Side-chain edits in a minibinder against ribosome-recycling factor

A site that mixes aromatic and aliphatic side chains with charges and polar backbone groups poses a double problem: a binder has to cover the nonpolar surface without stranding polar groups away from water. Here, such a site on ribosome-recycling factor from Alphaproteobacteria was paired with a 69-residue minibinder of two helices joined by a loop. All structures and outcomes were computed predictions, and no binding was measured.

Target sequence: MNDPRLKDARERMKKAVDVLRAELAGVRTGRASTALLEHIHVEVYGQQMLLNQLASLTVPEPRMIAVQPWDKGTTSAIEKAIHEANLGLNPIKDADMIRVPLPELTEERRRELVKVVHKFGEQAKIAVRNVRRDAIDLVKKQEKNKELSKDVARQMEKSVQEITDQQITDIEKVVAQKESDILAI

Starting binder sequence: DEEIIRELREFIPALIRVYRNYLRRKRAARYYGYYYYGYGEYDERKYRNFMRFLINKIIELIEELIALA

Backbone model:
């Protein structure tokens, strides 16, 4: 159903899930992924540029990210930016590239990260439920004002709940995937 | 004027360094294959895009100098 009320709710819930995905990308899992570094801004050429605009990012080994700058003159700035991003990473300059090893996580640290991941997941579910509440309140107000029939209003409330359930399920899948990544390593 | 020249002193050497690196990696890819040390055909496009960014910046600075003259 392409109702503007359903479209708005769907878009707002998707934004809540997108925020969750960004937050989880910042949680180090011990598995190397170029996504860990893609958001880093580097001060070069008198401006801020994204790391992925300045370098090739690869994963040559399971716990190492290789950063190979297009302009080797930016290597020191890139290394500094990775270090200052406060991700607990110690980049190593190696000739024309930067090697970013990911240390192995202790069992205690893994449990701490799992708790953080679950907290982010619960916050996303709350945001999705708030969008549901706003959408249902709008539908009920429009029914009271006779802008929607009783039957249409009920169908829209059902549709909002179905979209909500789908987003909650997606949130739970994303959290479970991240938890599994943290615990497997 | 003075700021424009300072920026040119940064961007022109950067373009030279990037171009030399591009030639070196292109020669290596020809001898060892596109994926040696992580180099591939996707890198060719990224090098061209990055060099275009530097060239456009240099052109803008030169046009600013001409406008001041």
């Amino acid at each position: 159903m392409n109702d503007p009320r359903l479209k708005d709710a769907r878009e707002r819930m998707k934004k809540a899930v997108d925020v969750l995905r960004a937050e989880l990308a910042g949680v180090r899992t011990g598995r190397a992924s170029t996504a860990l570094l893609e958001h880093i801004h580097v001060e070069v050429y008198g401006q801020q540029m994204l790391l992925n605009q300045l370098a090739s990012l690869t994963v040559p080994e399971p716990r190492m990210i290789a950063v190979q700058p297009w302009d080797k003159g930016t290597t020191s700035a890139i290394e500094k930016a990775i270090h200052e991003a406060n991700l607990g990473l110690n980049p190593i300059k190696d000739a024309d590239m930067i090697r970013v090893p990911l240390p192995e996580l202790t069992e205690e640290r893994r449990r701490e990260l799992v708790k953080v991941v679950h907290k982010f997941g619960e916050q996303a579910k709350i945001a999705v439920r708030n969008v549901r509440r706003d959408a249902i309140d709008l539908v009920k107000k429009q029914e009271k004002n006779k802008e929607l029939s009783k039957d249409v209003a009920r169908q829209m409330e059902k549709s909002v709940q179905e979209i909500t359930d789908q987003q909650i399920t997606d949130i739970e899948k994303v959290v479970a995937q991240k938890e599994s990544d943290i615990l497997a390593i | 004027d003075e700021e424009i020249i300072r920026e040119l002193r940064e961007f022109i050497p950067a373009l030279i360094r990037v171009y030399r690196n591009y030639l070196r990696r292109k020669r290596a890819a020809r001898y060892y294959g596109y994926y040696y040390y992580g180099y591939g055909e996707y890198d060719e496009r990224k090098y061209r895009n990055f060099m275009r960014f530097l060239i456009n910046k240099i052109i803008e600075l030169i046009e600013e100098l001409i406008a001041l003259a």

In the starting model, binder Glu10, Phe11, Ala14 and Leu54 gathered around target Tyr45, while binder Asp43, Lys46 and Tyr47 lay against target Trp70. Binder Phe50 reached both rings, and binder Arg17 formed a salt bridge with target Asp71. Every edit was in the binder, and each mutant was built from, and compared with, the best design so far.

1. Mutant p.Tyr39Met with p.Leu61Asp. Predicted outcome: gain of affinity. Neither loop position 39 nor position 61 in helix 2 held a consistent target contact before or after. Elsewhere, binder Lys46 gained hydrogen bonds to the side chain and backbone of target Asn52, binder Arg24 approached the like-charged target Lys72, and binder Ala14 lost its packing against target Tyr45. The benefit appeared indirect and could not be assigned to either edit. Both were carried forward.

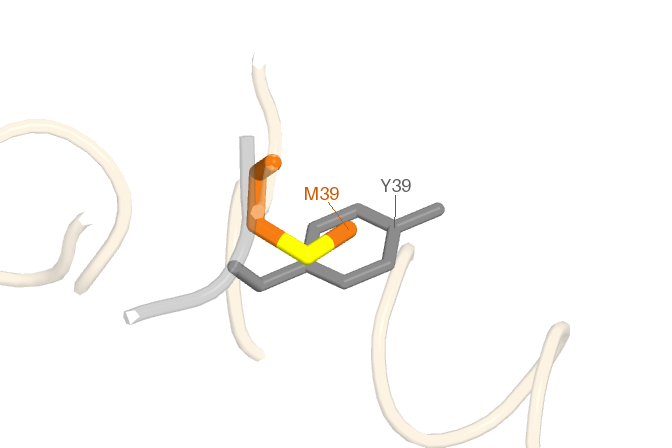
Close-up of p.Tyr39Met, with the old side chain gray and the new one orange; target residues, blue in close-ups, are too distant to appear here. In every panel, a dashed line is a polar contact in that particular model; some don't hold up in repeat predictions, and the text doesn't count them.

2. The p.Val18Gly and p.Phe50Val edits were predicted to leave the binder far less able to bind the target. Binder Val18 had rested on target Trp70 and Asp71, and binder Phe50 on those residues plus target Tyr45 and Leu54. The mutant could not be placed reliably. Removing the central ring may have left a cavity, and glycine may have loosened helix 1.

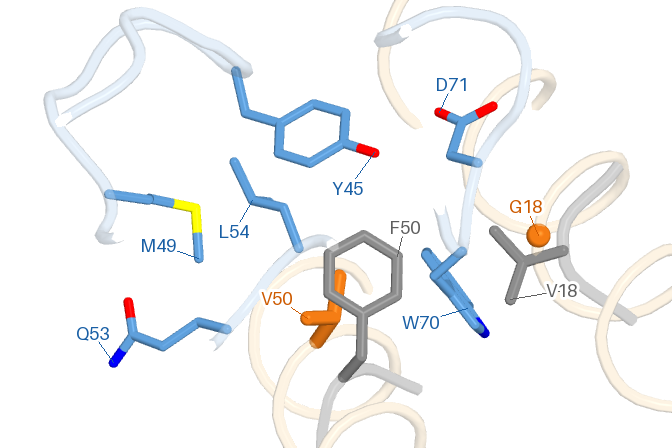
Edits p.Val18Gly and p.Phe50Val with target Tyr45, Leu54, Trp70 and Asp71.

3. The modelled effect of p.Asn21Arg with p.Phe53Tyr on binding was strongly negative. Binder Asn21 had hydrogen-bonded to the backbone of target Trp70 and touched target Lys72, while binder Phe53 had covered target Tyr45, Gln47 and Met49. No dependable complex emerged. Arginine may have been too long to replace the amide, or the added hydroxyl may have lacked a partner.

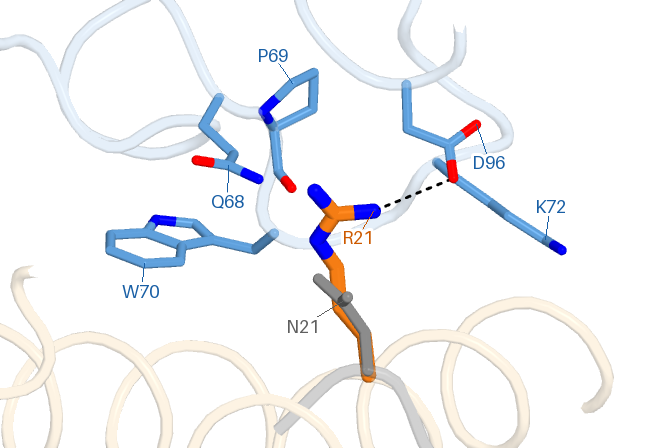
Edit p.Asn21Arg with target Pro69, Trp70 and Lys72.

4. Introduced together, p.Phe11Arg and p.Ala14Met were a large setback for predicted binding. In helix 1, Phe11 had leaned on target Tyr45, and Ala14 had only grazed target Tyr45 and Asp71. The mutant's position on the target was uncertain. Replacing a ring with a charge plausibly cost nonpolar packing, and methionine may have crowded the neighbouring turn.

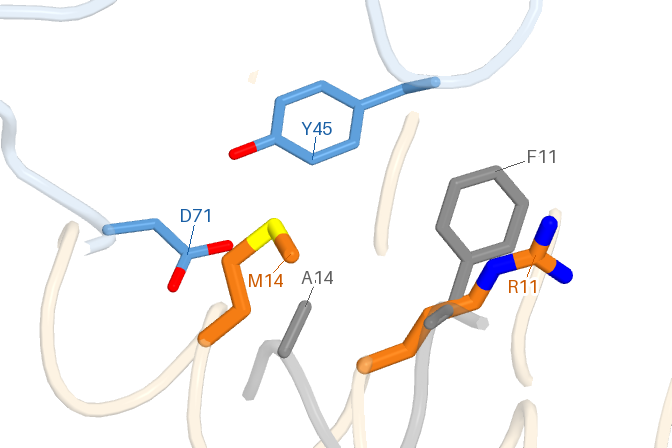
Edits p.Phe11Arg and p.Ala14Met with target Tyr45 and Asp71.

5. The computed affinity of the p.Val18Ala mutant was much higher than that of the best design so far. Valine had contacted target Trp70 and Asp71, whereas alanine kept only the latter. Binder Ala14 regained its packing on target Tyr45, and binder Tyr42 hydrogen-bonded to target Asn52, although binder Lys57 lost its bond to target Gln47. A smaller, helix-favouring residue probably let helix 1 seat better. The edit was carried forward.

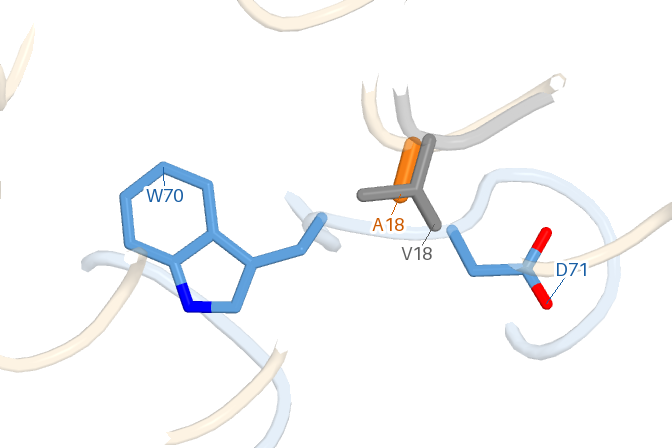
Edit p.Val18Ala beside target Trp70 and Asp71.

6. With p.Arg17Gln and p.Arg24Glu, the binder was predicted to underperform the best design so far by a wide margin. These helix 1 arginines had formed salt bridges with target Asp71 and Asp96, respectively, and without them no convincing binding geometry was found. Neutralising one charge and reversing the other presumably spoiled the match to the acidic partners, though their separate costs remained unknown.

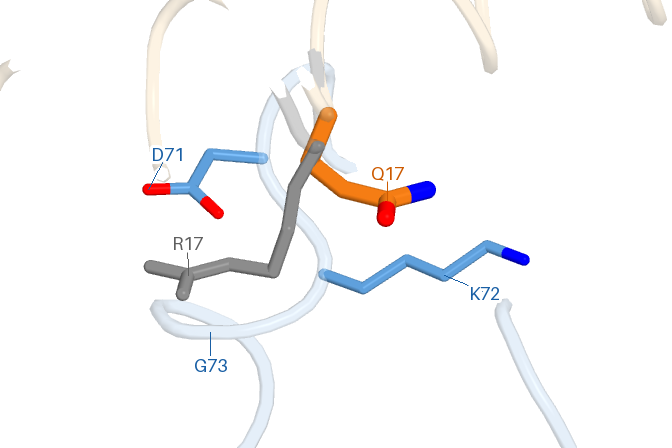
Edit p.Arg17Gln with target Asp71, Lys72 and Gly73.

7. Mutant p.Tyr37Glu. Predicted outcome: large loss of affinity. The loop tyrosine had merely brushed target Ser56 and Gln68, and glutamate made no lasting contact. However, binder Arg24 lost its salt bridge to target Asp96, binder Arg25 its hydrogen bond to the target Gln68 backbone, and binder Tyr42 its bond to target Asn52. Binder Lys57 regained its bond to target Gln47. The edit may have shifted the loop and the adjoining helix ends.

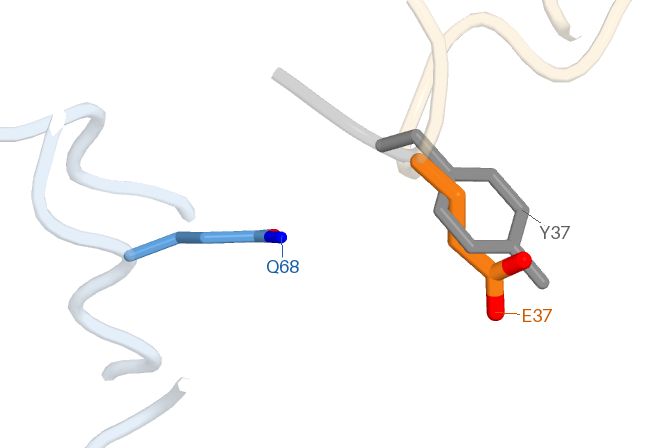
Edit p.Tyr37Glu with target Gln68.

8. The p.Ala14Leu and p.Lys57Arg edits were expected to leave the binder much less able to bind. Binder Ala14 had sat against target Tyr45, whereas binder Lys57 had scarcely reached target Gln47. The mutant had no well-defined docking arrangement. Crowding at position 14 would fit both this result and the earlier methionine, but neither enlargement was tested alone.

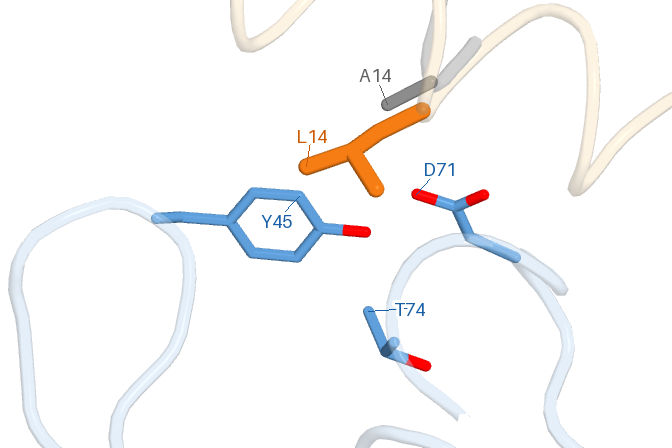
Edit p.Ala14Leu, with the mutant laid onto the earlier design's pose, beside target Tyr45, Asp71 and Thr74.

9. The computed effect of p.Glu10Met with p.Tyr34Lys on binding was positive. Position 10 in helix 1 lay against target Tyr45 with either side chain, and loop position 34 had no persistent target contact in either form. Methionine may have suited the aromatic ring better than a carboxylate, which is costly to dehydrate, but the unchanged contacts did not show which edit mattered. Both were carried forward.

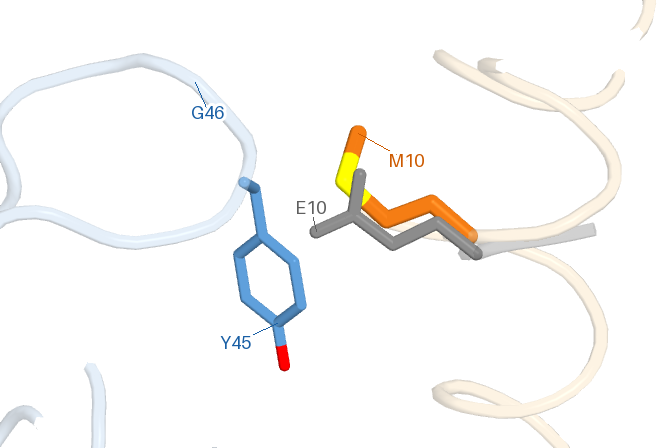
Edit p.Glu10Met beside target Tyr45 and Gly46.

10. Introduced alone, p.Phe50Trp was a major setback for modelled binding. From helix 2, phenylalanine had fitted among target Tyr45, Leu54, Trp70 and Asp71; with tryptophan, the complex could not be predicted with confidence. The larger indole probably did not fit. Together with the earlier valine, which came with a second edit, this suggested a space closely matched to phenylalanine.

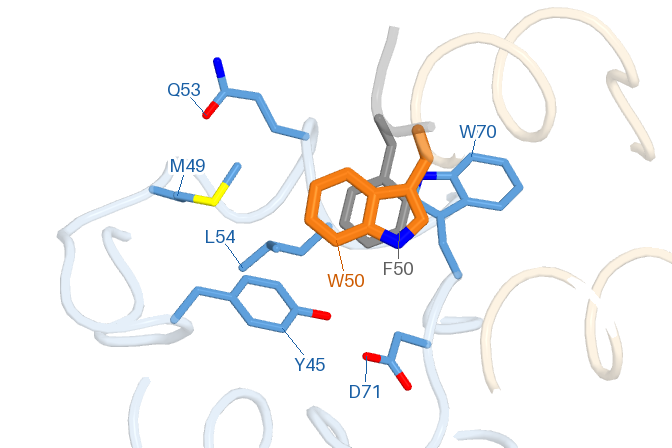
Edit p.Phe50Trp with target Tyr45, Leu54, Trp70 and Asp71.

11. The predicted affinity of the p.Arg25Glu mutant was far lower than that of the best design so far. This helix 1 arginine had hydrogen-bonded to target Ser56 and the target Gln68 backbone while lying along target Gln68 and Trp70. Glutamate offered only hydrogen bonding to target Gln68. Binder Asn21 and Lys46 also lost bonds to the backbones of target Trp70 and Asn52, respectively, and binder Arg24 lost its salt bridge. Arginine's reach and hydrogen-bond donors apparently supported a wider network.

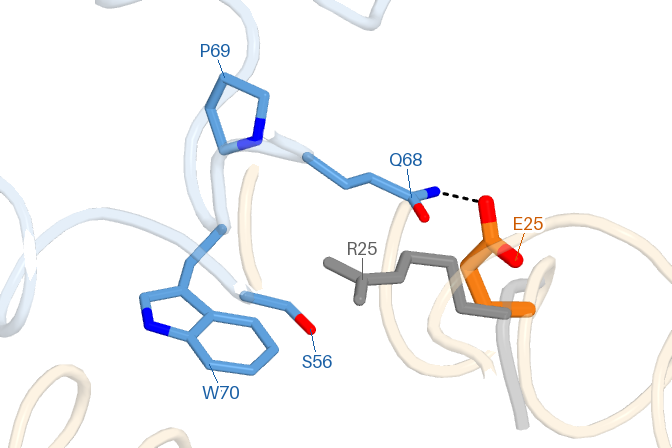
Edit p.Arg25Glu with target Ser56, Gln68, Pro69 and Trp70.

12. With p.Asp43Ala and p.Phe53Trp, the binder fell far short of the best design so far in the prediction. Alanine barely reached target Trp70, which aspartate had packed against, while tryptophan retained the contacts with target Tyr45, Gln47 and Met49. Binder Met39, which by now rested on target Trp70, lost that contact, and binder Leu54 came off target Tyr45. Thinner coverage of both target rings was a plausible cause.

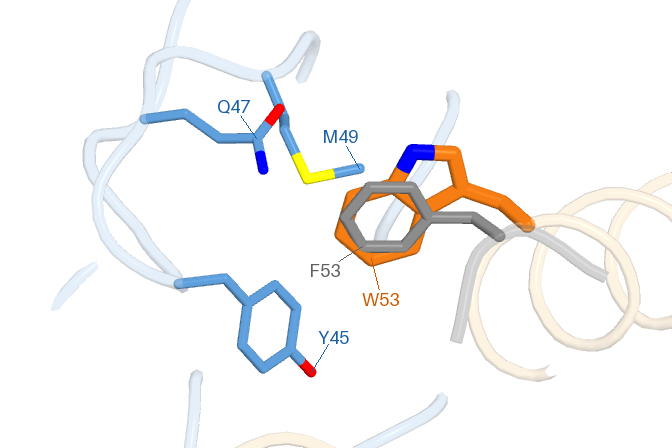
Edit p.Phe53Trp with target Tyr45, Gln47 and Met49.

13. Mutant p.Met39Tyr with p.Tyr47Ala. Predicted outcome: large loss of affinity. The restored loop tyrosine met target Gln68 instead of target Trp70, while binder Ala47 still touched that tryptophan, as binder Lys46 now did. Binder Ala18 lost its packing on target Asp71, and binder Asn21 and Arg24 drew away from target Lys72. Less side-chain bulk around target Trp70 may have altered how the binder sat.

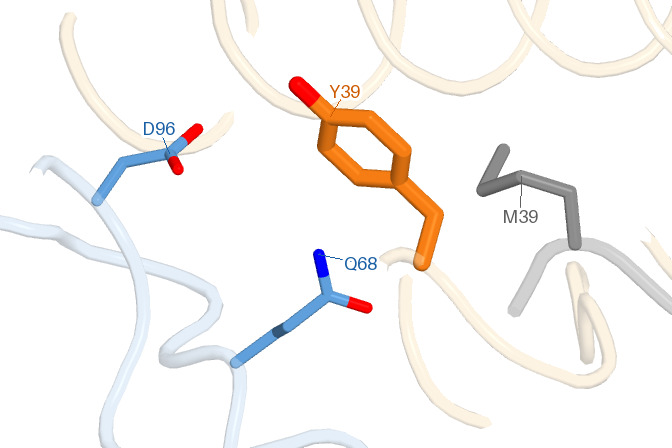
Edit p.Met39Tyr, with the old binder laid onto the new pose, beside target Gln68 and Asp96.

14. The p.Tyr35His and p.Phe53Trp edits were predicted to leave the binder less able to bind. Loop position 35 stayed marginal, skimming target Thr58 and now target Val59, and tryptophan again kept phenylalanine's partners. Target Trp70 gained contacts with binder Lys46 and Tyr47 but lost those with binder Arg25 and Met39, and binder Lys46 lost its bond to the target Asn52 side chain. Both mutants carrying p.Phe53Trp thus fared poorly, which cast suspicion on that edit without isolating it.

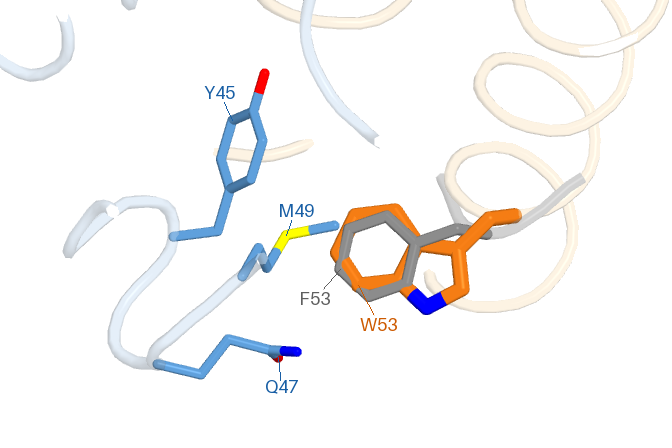
Close-up of p.Phe53Trp beside target Tyr45, Gln47 and Met49.

15. The modelled effect of p.Arg25Tyr with p.Gly38Glu on binding was strongly negative. Binder Tyr25 packed and hydrogen-bonded with target Gln68 but lacked arginine's links to that residue's backbone and to target Ser56 and Trp70. In the loop, Gly38 had lightly touched target Ser56, Thr58, Gln68 and Trp70, whereas glutamate found no stable partner. Binder Ala18, Asn21 and Met39 also lost packing, which new contacts from binder Lys46 and Tyr47 to target Trp70 seemingly could not offset.

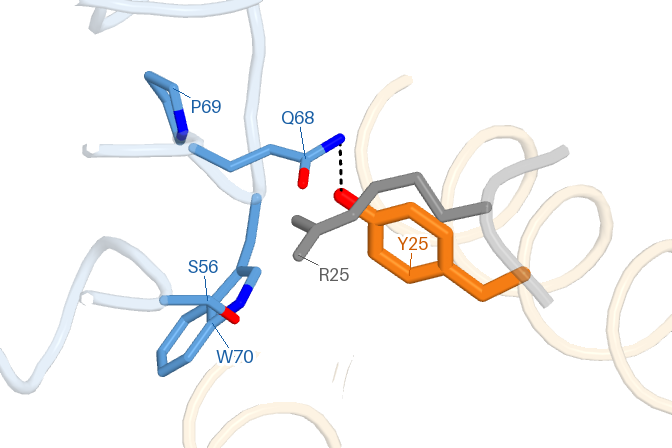
Edit p.Arg25Tyr with target Ser56, Gln68, Pro69 and Trp70.

16. Introduced together, p.Ala18Lys and p.Leu54Val were a severe setback for predicted binding. Binder Ala18 had abutted target Asp71, and binder Leu54 had met target Tyr45. No trustworthy placement was obtained for the mutant. Despite the nearby acid, lysine may have been too large where alanine had outdone valine, and the shorter residue at position 54 may have added to the loss.

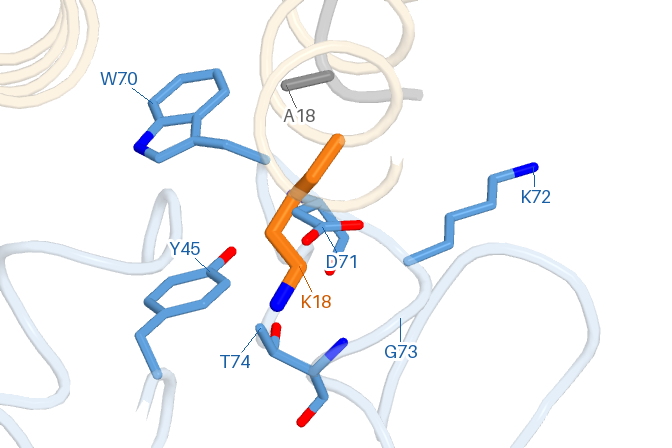
Edit p.Ala18Lys, with the mutant laid onto the earlier design's pose, beside target Tyr45, Trp70, Asp71 and Lys72.

The best design overall was mutant 9, which carried p.Glu10Met, p.Val18Ala, p.Tyr34Lys, p.Tyr39Met and p.Leu61Asp. Its interface was modelled confidently, and it was predicted to bind far better than the starting design.

Final binder sequence: DEEIIRELRMFIPALIRAYRNYLRRKRAARYYGKYYYGMGEYDERKYRNFMRFLINKIIEDIEELIALA

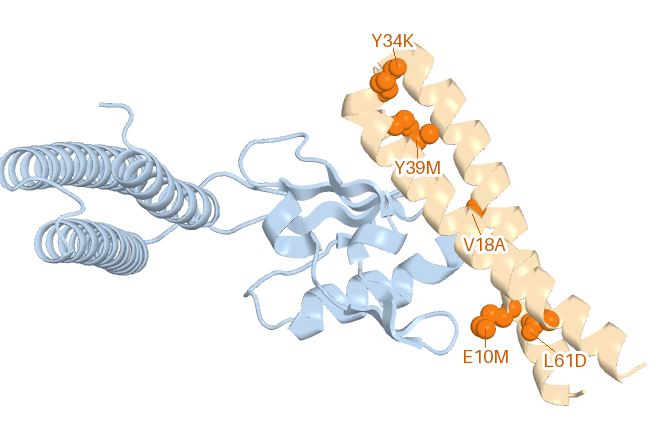
The whole final complex, with the target pale blue, the binder pale orange and the side chains that differ from the start as orange spheres.

The predictions favoured a binder that covered both aromatic residues of the site. Binder Met10, Phe11, Ala14, Phe53 and Leu54 gave target Tyr45 nonpolar surroundings, binder Met39, Asp43 and Tyr47 lay against target Trp70, and binder Phe50 spanned the two. Around this core they favoured positive charges and hydrogen-bonding groups: binder Arg17 and Arg24 for target Asp71 and Asp96, binder Arg25 for target Ser56 and Gln68, binder Asn21 for the backbone of target Pro69 and Trp70, and binder Tyr42 and Lys46 for target Asn52.

Single edits gave the clearest predicted preferences in the binder: alanine over valine at position 18, phenylalanine over tryptophan at 50, and arginine at 25 and tyrosine at 37 over glutamate. Paired edits argued, less firmly, against enlarging positions 14, 18, 21 or 53, trimming the side chains that covered the target's rings, or removing the positive charges that faced its aspartates.